Scientist: The target is a bacterial DNA-binding transcriptional activator that responds to Zn(II). The site spans several helices and neighbouring loops.

The target sequence: MPGLKIGTLAERTGTNTPTIRYYEKIGLLPRADRQDGGQRRYGDEDVKRLTLIRRCREFGFSIEQVRSLAALVEDPDRSCLEARDLAREHLMVVRAKLRELQALERGIASFVASCETACAGGPGPDCTILEDLAKPAGRANGAVGIGQRRDRRHARGSDMVGRA

The starting minibinder, 86 residues long: PEEEEEEEDEEEELESLEDLRELFKEILFDGSPEDFAEVIAEDFPGVSEQDIVDAFNEVPAEFPGESAEEKYRSFLEAFKKLLKKQ

Colleague: The binder's first two helices lie against a patch that includes target Pro18, Arg21, Tyr22, Lys25 and Arg57. Every structure and binding effect we discuss is computed, not measured.

Scientist: Would Glu2Leu hurt the binder's grip on the target?

Colleague: No, predicted binding holds steady. Position 2, at the start of helix 1, makes no lasting target contact as glutamate or leucine. The starting design remains the parent sequence, our best so far.

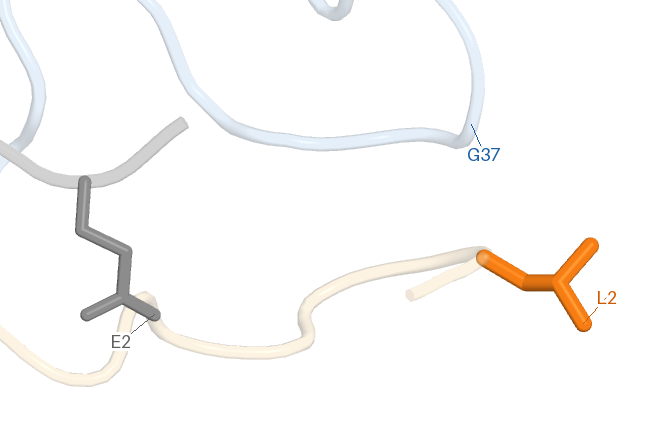
Glu2Leu near target Gly37, with the old binder laid onto the new pose, the old side chain gray, the new orange and the target blue. Dashes in these pictures mark polar contacts in a single prediction; the text goes by what most predictions agree on, which may be fewer bonds.

Scientist: Can I order Ser16Glu without worrying about losing binding?

Colleague: Yes, binding is predicted to improve, so this becomes the parent sequence. Neither residue at this helix 1 position holds a target contact, and binder Glu22 loses its hydrogen bond to target Asn16's backbone, so the contacts don't explain the gain.

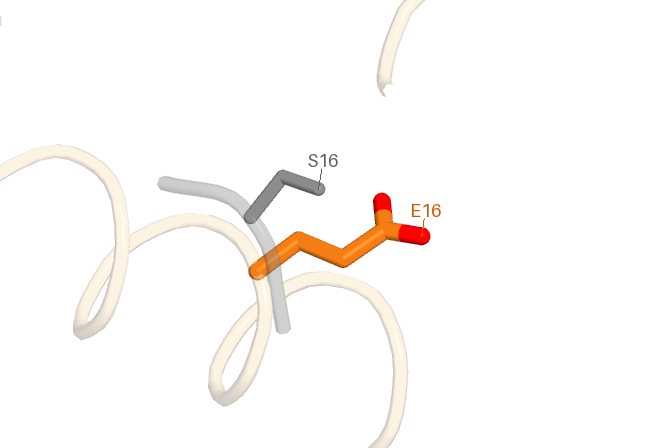
Ser16Glu, with no target residue close enough to draw.

Scientist: Were the binder to carry Asp19Arg/Asp43Glu, how would it fare?

Colleague: Likely worse than the parent sequence, which stays. In helix 1, Arg19 keeps a backbone hydrogen bond to target Asn16 but stops resting against it. In helix 2, Glu43 preserves the salt bridge to target Arg21. Elsewhere, binder Asp35 loses its bridge to target Lys25. Either mutation could be responsible.

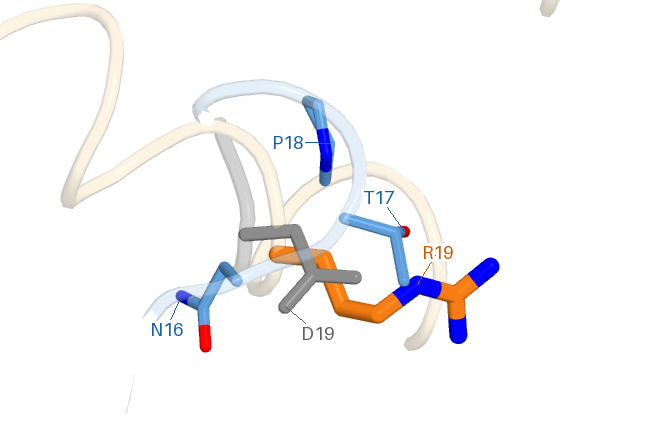
Asp19Arg with target Asn16, Thr17 and Pro18.

Scientist: True or false: Ile27Glu would outperform the parent sequence.

Colleague: False, it is predicted to bind far worse. Ile27 in helix 1 lies against target Tyr22, which glutamate hardly reaches, and binder Leu23 also loses its packing with target Thr19. A carboxylate is probably a poor substitute for hydrocarbon beside that aromatic ring.

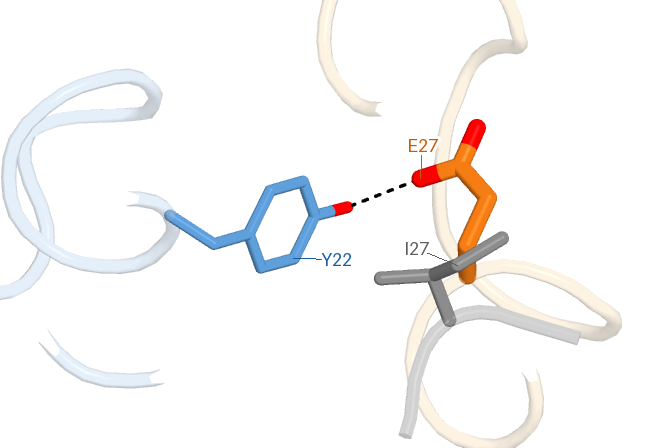
Ile27Glu with target Tyr22.

Scientist: Would Phe36Met/Glu66Ala hurt the binder's grip?

Colleague: No, the predicted grip improves, and both join the parent sequence. Position 36 in helix 2 only grazes target Tyr22 before and after, while loop position 66 has no stable contact. Binder Glu22 gains hydrogen bonds to target Thr19 and the Asn16 backbone. The helices may settle differently, but neither mutation can take sole credit.

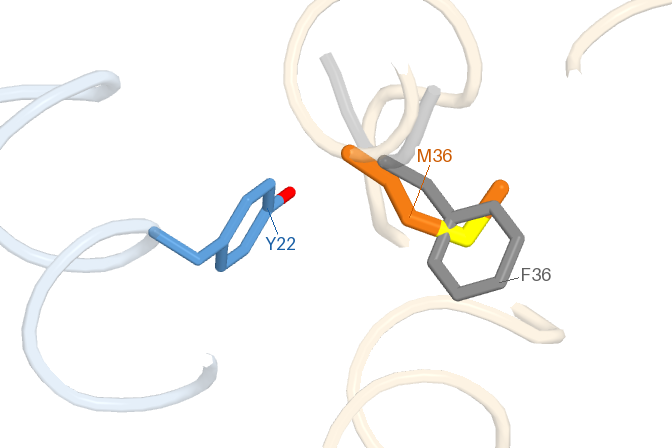
Phe36Met with target Tyr22.

Scientist: Can I order Asp35Ala/Val47Ala without losing binding?

Colleague: Yes, binding is expected to hold, though a tie leaves the parent sequence unchanged. In helix 2, Ala35 still touches target Tyr22 but no longer reaches Lys25 or Ile26. Binder Val39 and Glu42 pick up that lysine, perhaps compensating. Loop position 47 stays off the interface.

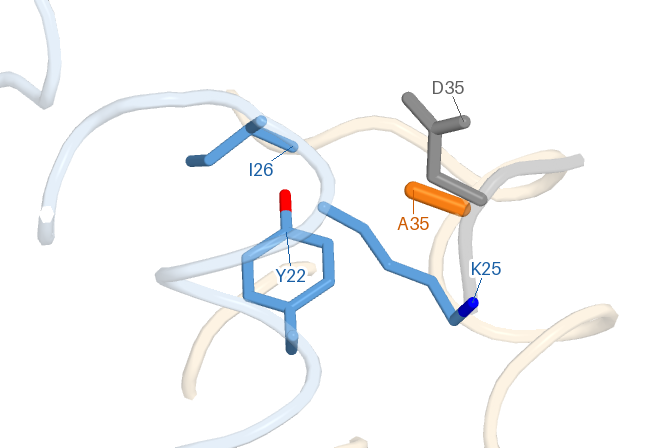
Asp35Ala with target Tyr22, Lys25 and Ile26.

Scientist: How would a design carrying Glu26Arg/Glu42Phe fare?

Colleague: Likely far worse than the parent sequence. Glu26 in helix 1 hydrogen-bonds to target Tyr23 and pairs with Arg54 and Arg57, while Glu42 in helix 2 pairs with target Arg21. The variant cannot be placed reliably, so its contacts are unknown. Removing acids and adding a positive charge opposite arginines plausibly spoils the charge match, though each mutation's share is unclear.

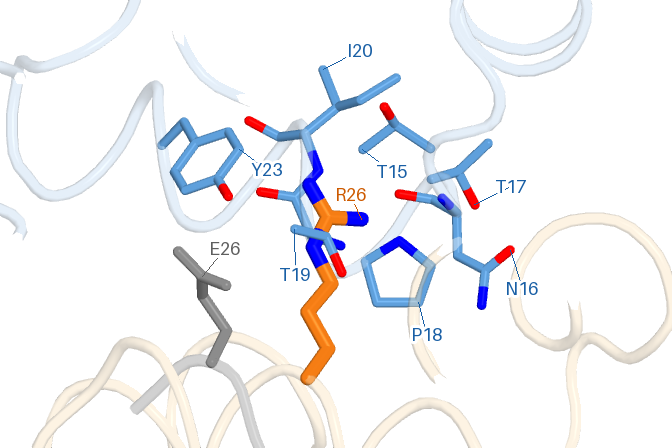
Glu26Arg laid onto the earlier design's pose, with target residues including Asn16, Thr19 and Tyr23.

Scientist: True or false: Phe29Arg would outperform the parent sequence.

Colleague: True, it is predicted to bind better and is carried forward. At the end of helix 1, Phe29 has no lasting target contact, whereas Arg29 hydrogen-bonds to the backbones of target Arg57 and Phe61. Arginine is a long donor well suited to carbonyl oxygens, and those bonds apparently outweigh the like charge of nearby Arg57.

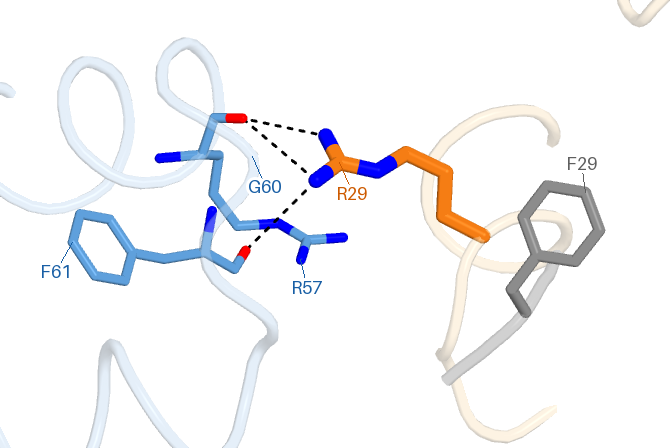
Phe29Arg with target Arg57, Gly60 and Phe61.

Scientist: Would Met36Val hurt the binder's grip?

Colleague: Yes, it weakens predicted binding, so Met36 stays. Valine in helix 2 meets target Tyr22 more fully than methionine does, but binder Ile27 loses that ring and binder Arg29 loses its bond to target Phe61. The branched side chain may gain its contact by disturbing more useful ones.

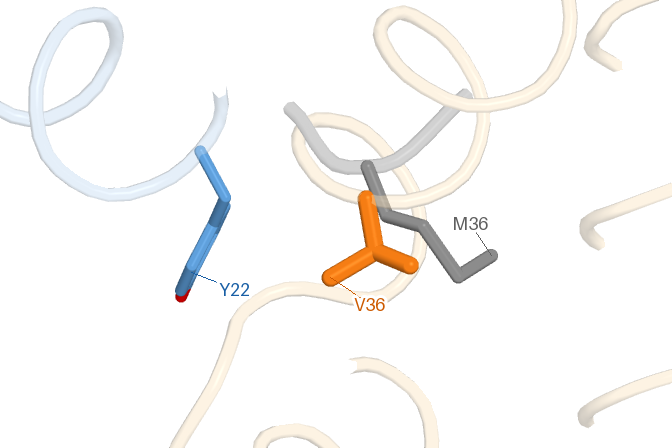
Met36Val with target Tyr22.

Scientist: Can I order Phe56Tyr/Ser74Val without worrying about binding?

Colleague: Yes, modelled binding is about the same. These positions, in helices 3 and 4, are off the interface before and after. Binder Glu42 gains a salt bridge to target Arg40 without evident benefit, and the parent sequence stands.

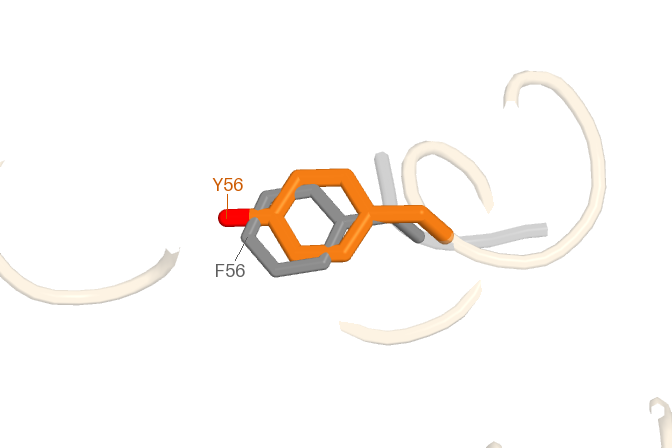
Phe56Tyr, with no target residue within drawing range.

Scientist: Were the binder to carry Glu12Tyr, how would it compare?

Colleague: Likely on par with the parent sequence. Neither the acid nor the ring engages the target from this part of helix 1, and Glu12 stays.

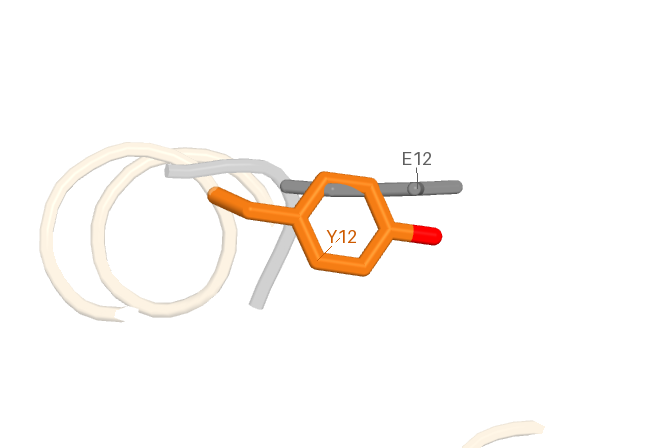
Glu12Tyr, with no target residue near enough to show.

Scientist: True or false: Val47Ala/Phe56Tyr would outperform the parent sequence.

Colleague: False, predicted binding is far worse. Neither the loop position nor the helix 3 position contacts the target, yet binder Asp19 loses target Pro18, and binder Glu22 loses target Thr15 and its bond to the Asn16 backbone. Each mutation appears in an earlier design that ties. Together they may disturb the binder's fold, though that is an inference.

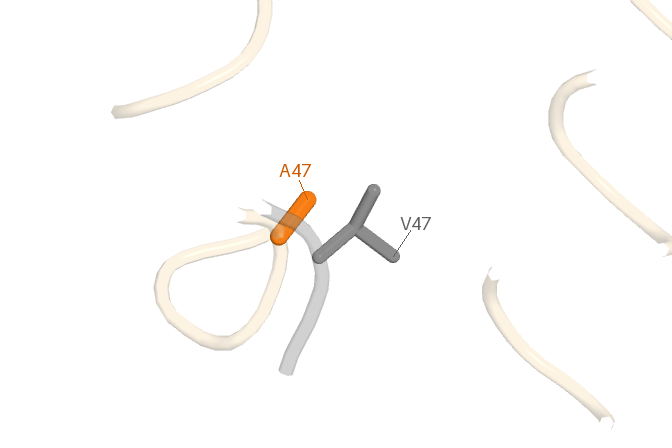
Val47Ala, with the old binder laid onto the new pose and no target residue close enough to draw.

Scientist: Would Asp35Ala alone hurt the grip?

Colleague: No, binding is expected to hold steady. Again the shorter helix 2 side chain keeps target Tyr22 and gives up Lys25 and Ile26, while binder Glu42 pairs with that lysine. Asp35 seems dispensable, but remains in the parent sequence.

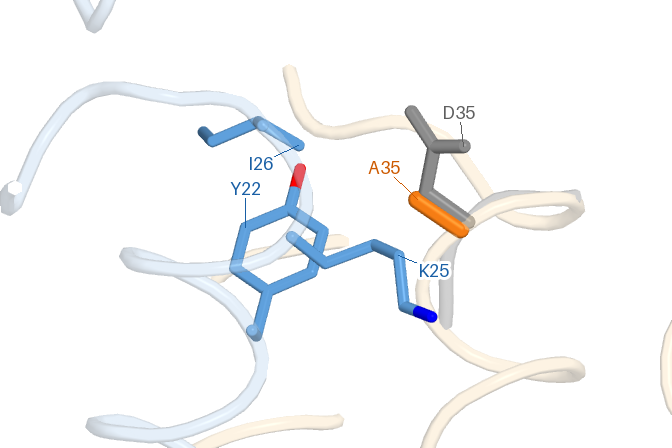
Asp35Ala beside target Tyr22, Lys25 and Ile26.

Scientist: Can I order Glu38Trp without losing binding?

Colleague: Yes, the prediction is a tie, so Glu38 stays. Tryptophan in helix 2 still leans on target Lys25 but cannot form glutamate's salt bridge. Either that bridge contributes little or the ring makes up for it.

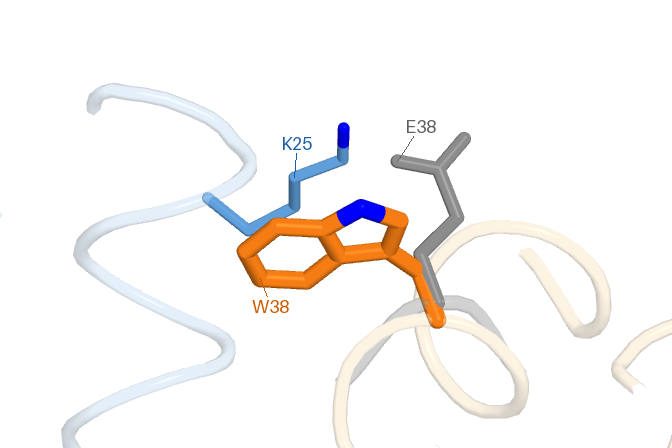
Glu38Trp with target Lys25.

Scientist: How would a Val39Ile design fare?

Colleague: Likely level with the parent sequence, which stands. Both helix 2 residues nestle against target Pro18, Arg21, Tyr22 and Lys25 and make a backbone hydrogen bond to Arg21. The extra carbon seems to fit without adding anything.

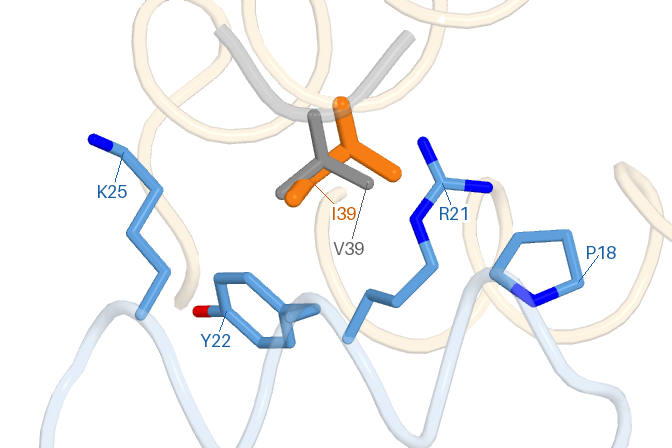
Val39Ile with target Pro18, Arg21, Tyr22 and Lys25.

Scientist: True or false: Ser32Val would outperform the parent sequence.

Colleague: False, they are predicted to tie, and Ser32 stays. This loop residue's backbone hydrogen bond to target Tyr22 disappears with valine. Binder Asp35 gains a salt bridge to target Lys25, which may offset the loss.

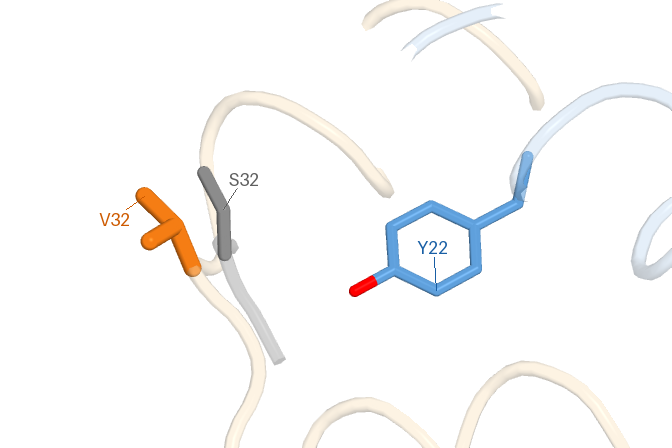
Ser32Val with target Tyr22.

Scientist: Would Glu18Lys/Glu26Ala hurt the grip?

Colleague: Yes, computed binding weakens, so neither is kept. Both sit in helix 1. Glu18 only brushes target Asn16, and lysine holds no contact. Ala26 makes a backbone hydrogen bond to target Arg57 but loses the salt bridge to it and the bond to target Tyr23. Binder Glu22 also loses its bridge to target Arg54. Removing Glu26 is the likelier cause, though no design isolates it.

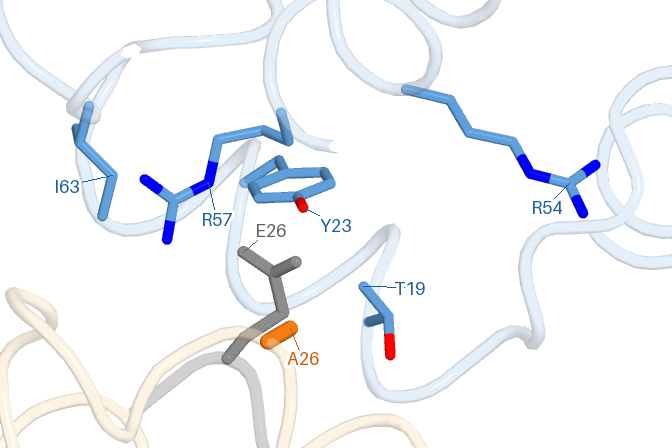
Glu26Ala with target Thr19, Tyr23, Arg54, Arg57 and Ile63.

Scientist: Which design is best overall?

Colleague: The one carrying Ser16Glu/Phe29Arg/Phe36Met/Glu66Ala. It is predicted to bind far better than the start, with a confidently modelled interface.

Its sequence: PEEEEEEEDEEEELEELEDLRELFKEILRDGSPEDMAEVIAEDFPGVSEQDIVDAFNEVPAEFPGASAEEKYRSFLEAFKKLLKKQ

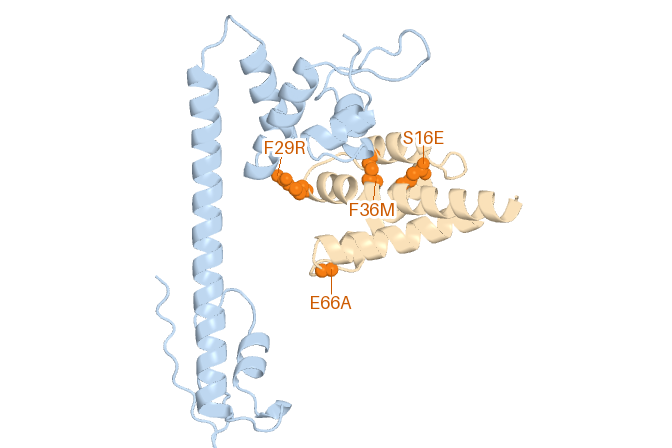
The final complex, with the target pale blue, the binder pale orange and side chains that differ from the start as orange spheres.

Scientist: So what does this target want from a binder?

Colleague: The predictions favor a hydrophobic centre ringed by acids. Binder Leu23, Ile27 and Val39 cover the patch around target Pro18 and Tyr22, and position 39 accepts isoleucine too. Around them, binder Glu22 pairs with target Arg54, binder Glu26 and Asp30 with target Arg57, and binder Glu42 and Asp43 with target Arg21. At the edge, arginine at binder position 29 supplies hydrogen bonds to the target's backbone. Binder Glu16 and the Met36/Ala66 pair are also favored, for less clear reasons, while positions 32, 35 and 38 tolerate the substitutions tried.

The predictions argue against glutamate at binder position 27, valine at 36, the Asp19Arg/Asp43Glu pair and designs that give up Glu26. They also warn against combining Val47Ala with Phe56Tyr: mutations away from the interface that look harmless in separate designs can be costly together.